Target, a VapC-family toxin from an Omnitrophica bacterium: MRIYFDTSAFAKRYIQEPGSDELDKLLETATGAAVSILCYPELMSALGRRFRCEEISQQDFDSIESQFLQDLQDIEVIQIHPSAVFRAIGYLKSTSLKTLDALHVASASVWEADLFATGDKKQMAVAQEVGLPVWFTGEETD
Starting binder, a 71-residue minibinder: SPEEQIKRFFELAQRLEESGESKSDILVLAAFFVDKFSSQGNPEAMIELIDFLDAFEDSDDPEDFFREYIR

VapC toxins are typically RNA-cutting enzymes held in check by a partner antitoxin. The site considered here is a mostly greasy surface on the target. Its helices supply L38, P41, V85, F86, I89, L92, L100 and L103, and loops add I37, I80 and L97. Polar and charged points sit around this surface: S45, R49, K98 and T99.

The binder meets it with helices 2 and 3. From helix 2, V28 and F32 cover target I89, F32 also reaches V85 and F86, V34 lies against L38, L100 and L103, and S38 sits by I37. From helix 3, M46, I47 and I50 gather around target P41, while L53 touches T99. The acids of helix 3 handle the polar points: D51 hydrogen-bonds to S45, E57 to T99, and D58 forms a salt bridge with K98.

Nothing here was measured in a laboratory: structures and effects alike are computed. Each mutant is compared with the parent, the best design so far, and replaces it only if it is predicted to be better.

What happens when two helix 3 residues of the starting design change together, D51->A and L53->I?

Prediction: the double mutant is computed to be strongly unfavorable, and the parent stays. Binder D51 hydrogen-bonds to target S45, and A51 has no steady partner. I53 keeps the contact with target T99 and adds L100. Nearby, binder V34 loses target L38 and L100 and picks up I80. The lost hydrogen bond is a likely contributor, since alanine has no polar group to replace it, but this pair alone cannot divide the blame between the two mutations.

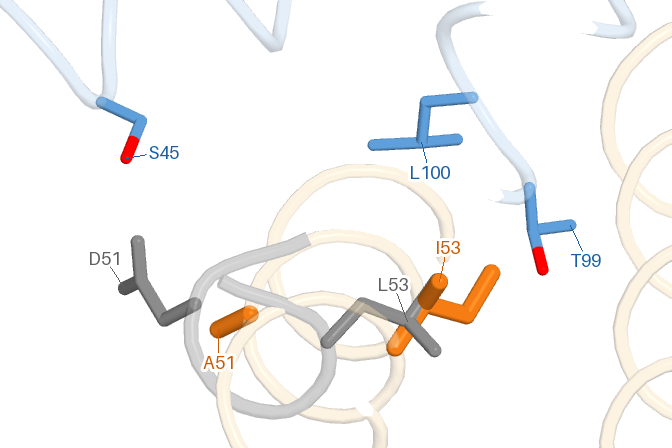
Close-up of L53->I and D51->A, with the old side chains gray, the new ones orange, and target residues S45, T99 and L100 blue. These views use one predicted model apiece and draw its polar contacts as dashes; the text goes by what most predictions agree on, which may be fewer bonds.

What if the acid at position 57, in helix 3, is kept but made shorter, E57->D?

Prediction: this mutant is computed to be strongly unfavorable, so the parent is unchanged. Surprisingly, D57 still lies against target K98 and still hydrogen-bonds to T99, both to its side chain and to its backbone. What changes is the wider fit: the binder shifts in the model, V28 and F32 lose target I89, and F32 also loses V85. The charge is the same, so the shorter side chain may be what the site tolerates poorly, though the contacts at position 57 do not show why.

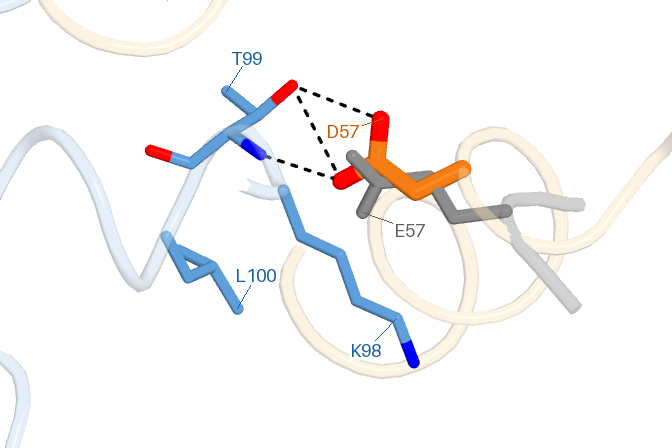
Close-up of E57->D, with target residues K98, T99 and L100.

In helix 2, what does swapping a greasy residue for a positively charged one do, L27->R?

Prediction: the mutant is computed to be favorable, and it becomes the new parent. In the old parent, binder L27 only grazes target L92 and T99. R27 lies against L92 and its side chain hydrogen-bonds to the backbone of target L97. A plausible reason is that arginine is long enough to cover a greasy neighbor and polar enough to hydrogen-bond as well, where leucine can offer only grease.

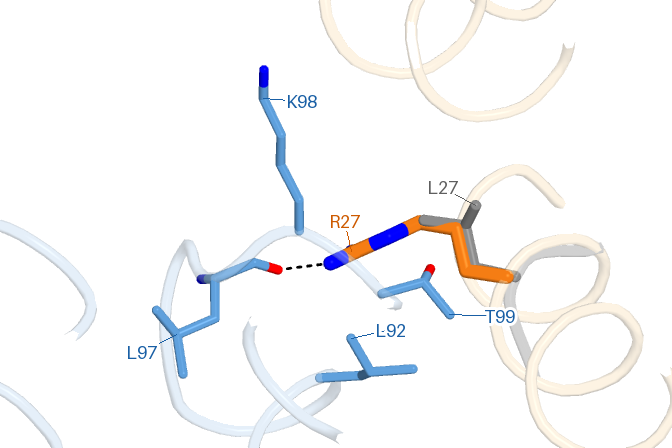
Close-up of L27->R, with target residues L92, L97, K98 and T99.

With R27 now in the parent, what follows from trimming two helix 3 residues, I50->A and F56->L?

Prediction: strongly unfavorable is the computed verdict, and the parent with R27 is kept. Binder I50 sits against target P41, E42 and L100, whereas F56 has no steady contact with the target. The model gives no reliable placement for the mutant, so its new contacts cannot be read. Alanine is much smaller than isoleucine and would cover less of the greasy surface, which may matter here. The effect of F56->L is not separated.

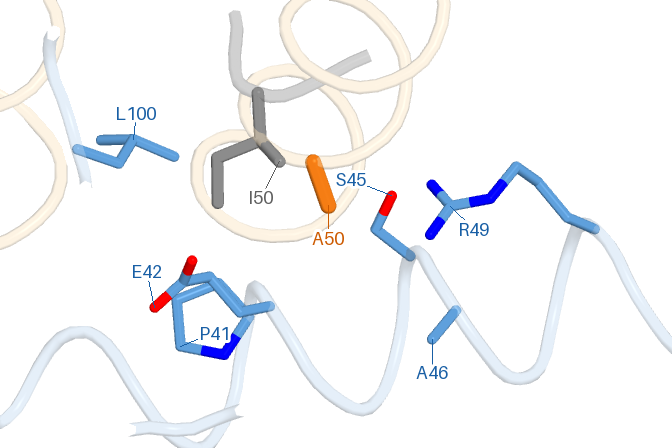
Close-up of I50->A, laid onto the parent's pose, with target residues P41, E42, S45, A46, R49 and L100.

What does a negative charge do near the end of helix 2, S38->D?

Prediction: the mutant is computed to be strongly unfavorable, and the parent holds. By contact count alone this looks odd, because S38 touches only target I37 while D38 touches both I37 and I80. Elsewhere, binder V34 loses target L100 and D35 loses I80. The likely problem is the kind of contact: a charged group now sits beside two greasy isoleucines that give it nothing to pair with.

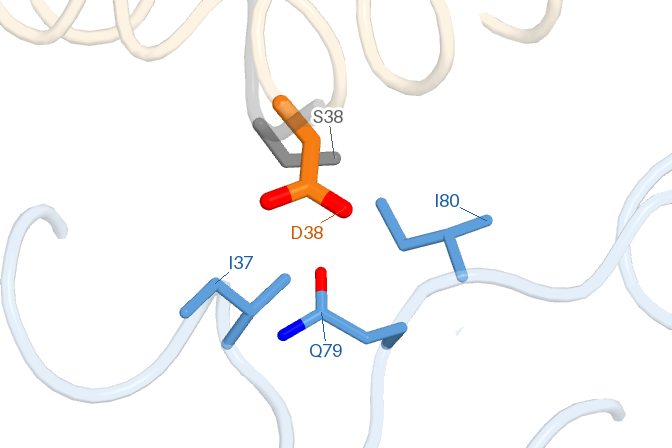
Close-up of S38->D, with target residues I37, Q79 and I80.

How does the parent respond to Q14->A in helix 1 combined with E57->D in helix 3?

Prediction: this pair is computed to be strongly unfavorable, and the parent remains. Position 14 has no steady target contact before or after. At position 57, the glutamate's contact and hydrogen bonds with target T99 disappear, leaving D57 against K98 only. The R27 side chain also loses its hydrogen bond to the backbone of target L97, although R27's own backbone gains one to T99. The shorter acid probably fails to hold T99 in this model; any share due to Q14->A is unknown.

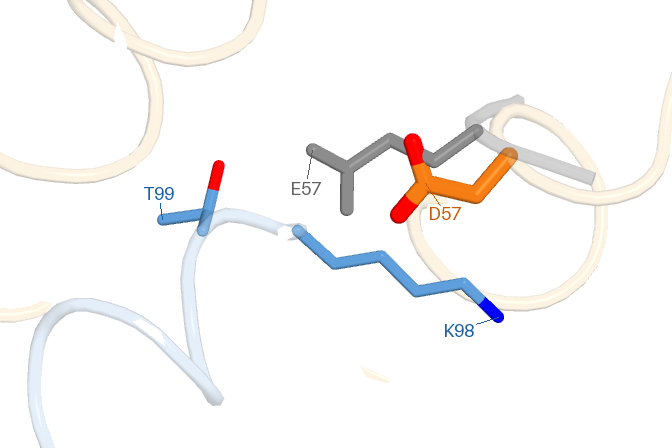
Close-up of E57->D, with target residues K98 and T99.

And if an acid in helix 3 is made longer instead, D54->E?

Prediction: the mutant is computed to be neutral, about level with the parent, which is therefore retained. Binder D54 comes only marginally near target R49 and K98. E54 forms a salt bridge with R49, as might be expected when a longer acid can approach a positive charge. Yet the new salt bridge brings no clear predicted gain, and the contacts do not say what offsets it.

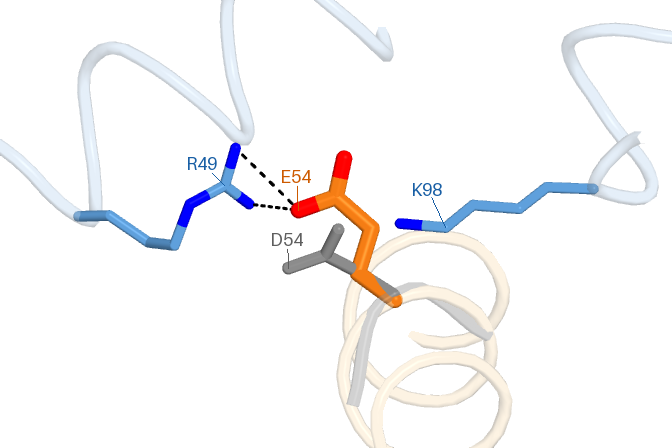
Close-up of D54->E, with target residues R49 and K98.

What happens when D51->A is made alone?

Prediction: by itself, this mutation is computed to be strongly unfavorable, and the parent stays in place. The D51 hydrogen bond to target S45 is lost, and A51 makes no steady contact with the target. No other mutation shares the responsibility this time. The simplest inference is that the site needs a polar partner for S45, which alanine cannot be.

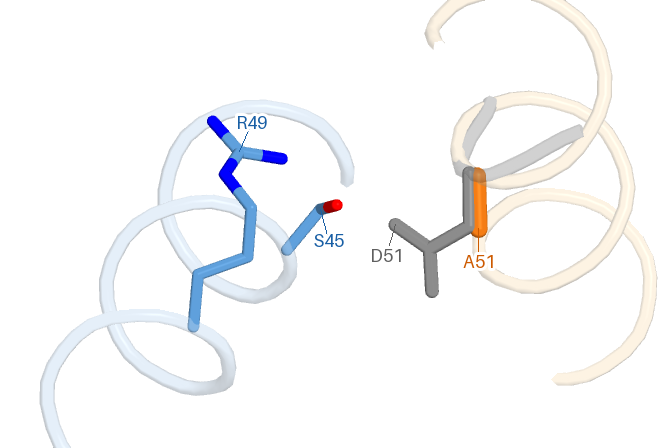
Close-up of D51->A, with target residues S45 and R49.

Can two helix 2 mutations work together, A31->L and S38->D?

Prediction: the double mutant is computed to be unfavorable, so the parent is not replaced. Binder A31 makes only light contact with the target, while L31 reaches A88, I89, L92, T99 and L103. D38 again lies by target I37 and I80, and binder V34 loses L100 and L103. S38->D alone is computed to be worse still against this same parent, so the larger greasy residue at 31 may recover part of the loss. That remains a hint, as A31->L is not tested by itself.

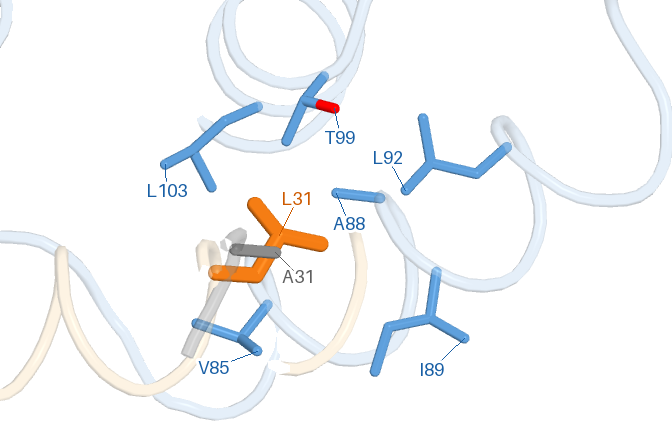
Close-up of A31->L, with target residues V85, A88, I89, L92, T99 and L103.

What if position 57 loses its acid altogether, E57->T?

Prediction: strongly unfavorable, as computed, and the parent carries on. In the parent, E57 touches target K98 and T99 and hydrogen-bonds to T99's side chain and backbone. The mutant has no dependable modelled pose, so the fate of those contacts is unknown. Threonine is shorter and uncharged, and probably makes a poorer neighbor for the positive K98.

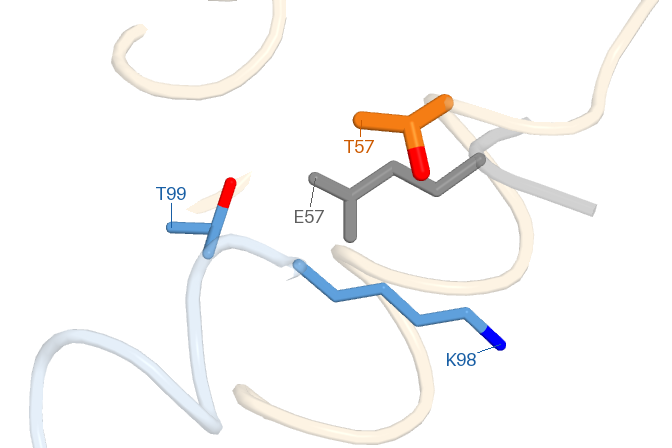
Close-up of E57->T, laid onto the parent's pose, with target residues K98 and T99.

What is the effect of V28->I in helix 2 joined with E57->D in helix 3?

Prediction: the combination is computed to be unfavorable, and the parent survives. I28 does extend the greasy contact, from target I89 alone to I89, L92 and K93. D57, however, keeps only K98 and loses T99, including both hydrogen bonds. The R27 side chain also lets go of the L97 backbone. The wider contact at 28 evidently does not make up for the rest, but V28->I on its own remains unjudged.

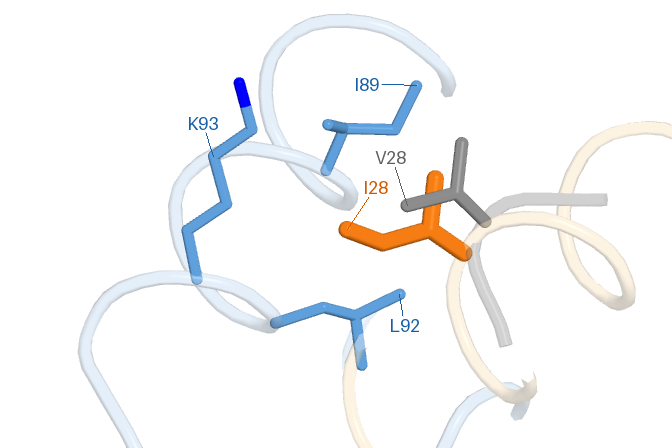
Close-up of V28->I, with target residues I89, L92 and K93.

How does the parent take R27->H in helix 2 together with E57->Q in helix 3?

Prediction: this mutant is computed to be strongly unfavorable, leaving the parent as it was. Both residues being replaced do visible work: R27 covers target L92 and hydrogen-bonds to the L97 backbone, and E57 engages K98 and T99. No trustworthy pose emerges for the mutant. Glutamine is close to glutamate in size but lacks its negative charge, which may be missed beside K98. Which mutation costs more cannot be told.

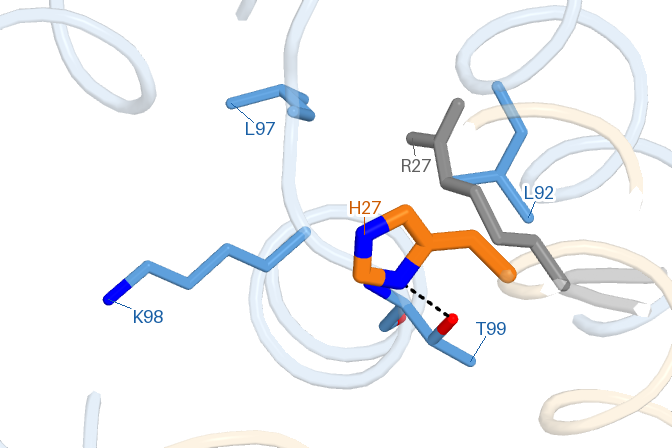
Close-up of R27->H, with target residues L92, L97, K98 and T99.

What do two neighboring changes in helix 3 do, I50->N and D51->P?

Prediction: the pair is computed to be strongly unfavorable, and the parent persists. Binder I50 contributes greasy contact to target P41 and L100 and also touches E42, while D51 hydrogen-bonds to S45. The mutant's pose is too uncertain to show what replaces them. Asparagine is polar where the surroundings are largely greasy, and proline's side chain cannot stand in for the acid, so either change could plausibly do harm.

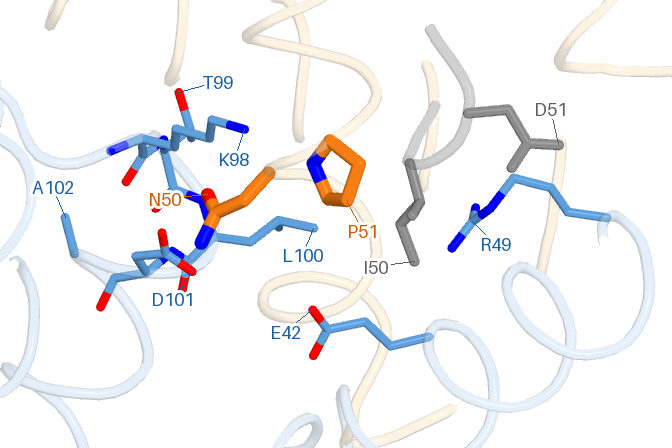
Close-up of I50->N and D51->P, laid onto the parent's pose, with target residues E42, R49, K98, T99, L100, D101 and A102.

And a single small polar residue at that first position, I50->S?

Prediction: the lone mutation is computed to be strongly unfavorable, and the parent is untouched. I50's contacts with target P41, E42 and L100 are at stake, and the model finds no pose for S50 that can be relied on. Here position 50 is isolated. Serine is both smaller and more polar than isoleucine, so it likely leaves this greasy patch poorly covered.

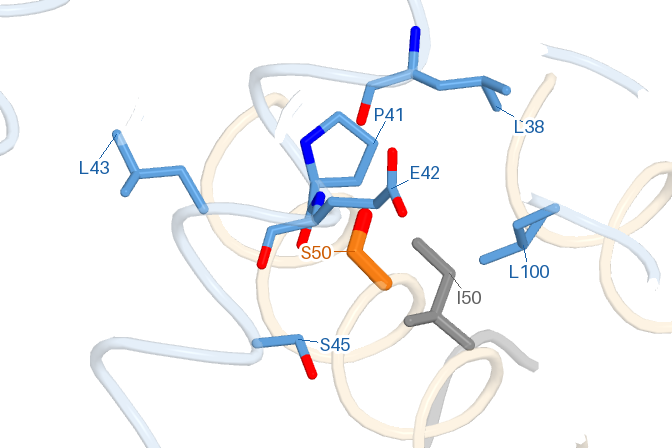
Close-up of I50->S, laid onto the parent's pose, with target residues L38, P41, E42, L43, S45 and L100.

What if helix 2 receives two leucines, S24->L and V34->L?

Prediction: the double mutant is computed to be favorable, and it becomes the parent, now carrying L24, R27 and L34. S24 has no steady target contact, whereas L24 covers L92 and K93. L34 keeps target L38 but gives up L100 and L103. Nearby, binder A31 gains L103, P43 gains Y40, and L53 loses L100. Added greasy cover at position 24 is a reasonable explanation, but the two mutations are not separated, so neither earns the credit alone.

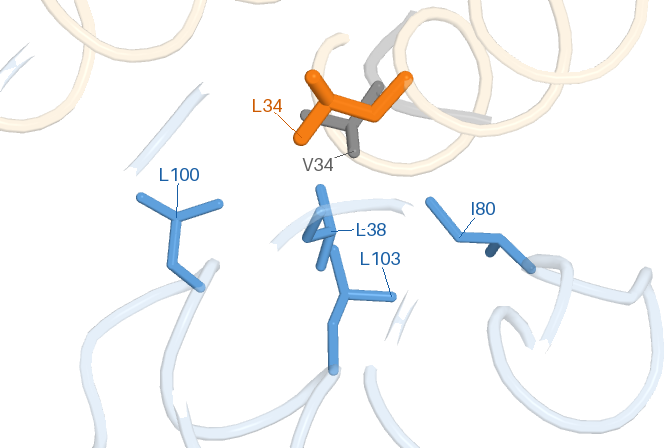
Close-up of V34->L, with target residues L38, I80, L100 and L103.

With this new parent, what comes of D35->E in helix 2 and F56->L in helix 3?

Prediction: the outcome is computed to be strongly unfavorable, so the new parent stands. The contacts give little warning. D35 touches target I80 and V85, and E35 touches the same two; position 56 has no steady target contact in either version. The listed contacts therefore do not explain the drop, and the two mutations cannot be told apart.

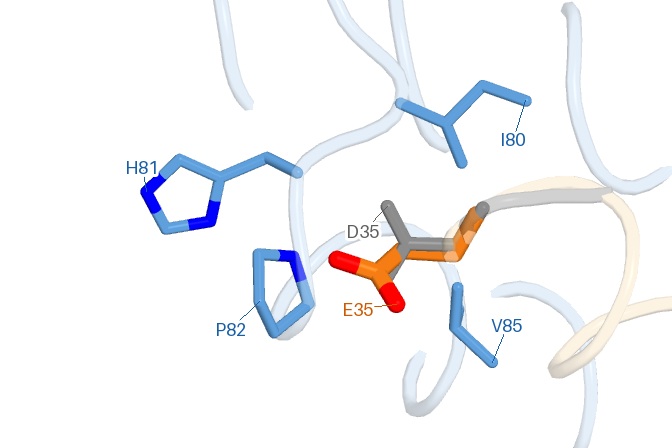
Close-up of D35->E, with target residues I80, H81, P82 and V85.

What about two helix 3 changes, M46->L and E57->D?

Prediction: together they are computed to be strongly unfavorable, and the parent is kept. Binder M46 spans target L38 and P41, while L46 retains only P41. D57 preserves the contact with K98 and both hydrogen bonds to T99. Binder P43 also loses target Y40, though L53 gains L100. Leucine is greasy too, but its shorter side chain may reach less of the surface; the share belonging to each mutation stays open.

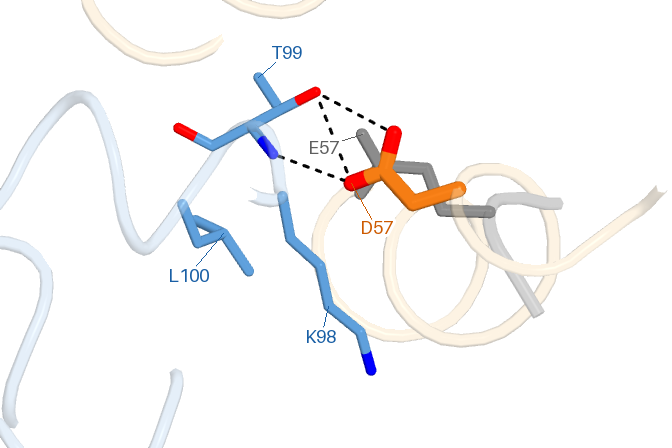
Close-up of E57->D, with target residues K98, T99 and L100.

How does M46->L fare when it is paired with S38->D in helix 2?

Prediction: this mutant, too, is computed to be strongly unfavorable, and the parent does not change. S38 sits by target I37, and M46 by L38 and P41. The model offers no firm pose for the mutant, so the new contacts are unknown. A charge placed near I37 is a likely burden, as greasy surroundings do little to stabilize it. What M46->L adds cannot be isolated.

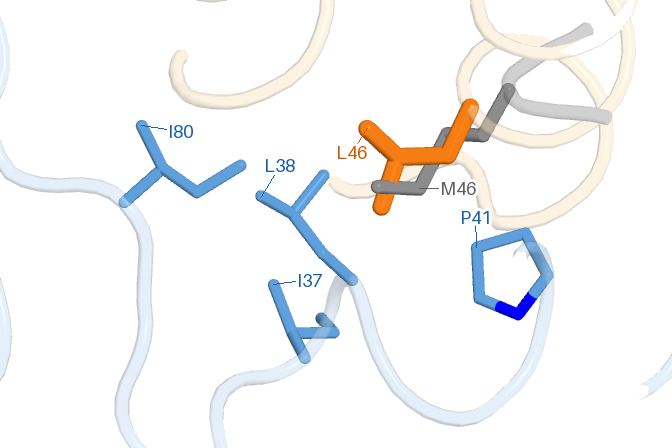
Close-up of M46->L, with target residues I37, L38, P41 and I80.

What if position 46 becomes positively charged, M46->K?

Prediction: the mutation is computed to be strongly unfavorable, and the parent is retained. M46 rests against target L38 and P41, both greasy. K46 has no well-defined modelled pose. Lysine is long like methionine, so lack of length is an unlikely cause; its charge, facing a greasy patch, is the likelier one.

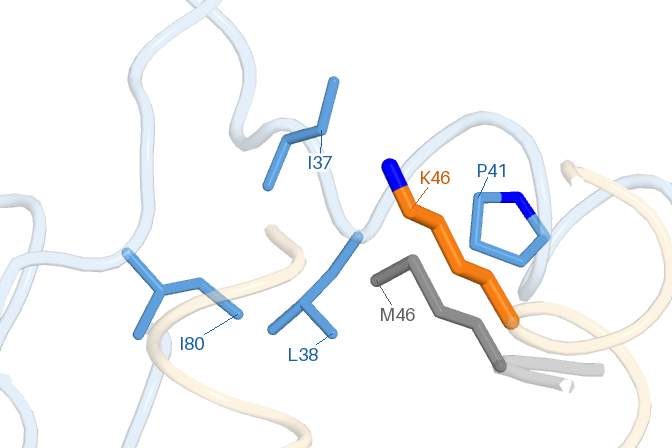
Close-up of M46->K, laid onto the parent's pose, with target residues I37, L38, P41 and I80.

The best design overall is thus the parent carrying S24->L, L27->R and V34->L: SPEEQIKRFFELAQRLEESGESKLDIRVLAAFFLDKFSSQGNPEAMIELIDFLDAFEDSDDPEDFFREYIR

Against the starting design it is computed to be strongly favorable, with a confidently predicted interface.

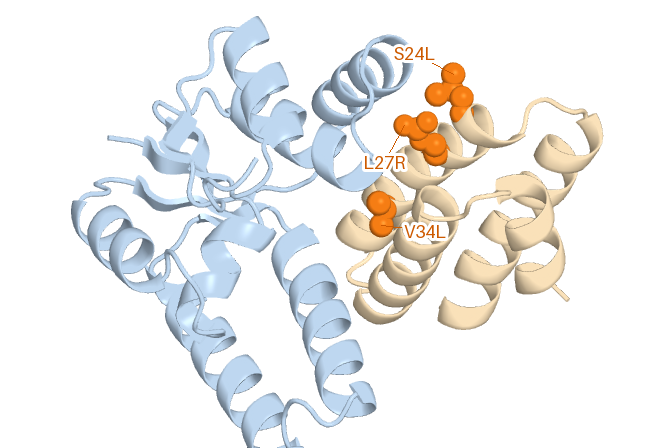
The whole final complex, with the target pale blue, the binder pale orange, and the side chains that differ from the start shown as orange spheres.

So what does this target want from a binder? The predictions favor a greasy core with well-placed polar contacts at its edge. In helix 3, position 50 calls for a sizeable greasy side chain by target P41 and L100: serine alone fails, and alanine and asparagine fail in company. Position 46 favors methionine by L38 and P41. Lysine alone is strongly unfavorable there, while leucine is seen only in losing pairs.

Acids matter just as much. D51 is best kept for target S45, since its loss to alanine alone is costly. E57 is best kept for K98 and T99: aspartate and threonine each fail alone, which suggests that both length and charge count. At position 54, aspartate and glutamate are predicted to be about equal.

In helix 2, arginine is favored over leucine at position 27, by target L92 and L97. Leucines at 24 and 34 are favored as a pair, with their separate effects unknown. Position 38 is best left without a negative charge, because aspartate by target I37 is unfavorable alone and in both pairs. Larger greasy residues at 28 and 31 gain contacts but appear only beside harmful or suspect partners, so they remain open questions.

The broader lesson is to match each side chain to its surroundings, not simply to count contacts. Several mutants keep or even gain contacts and are still predicted to bind less well.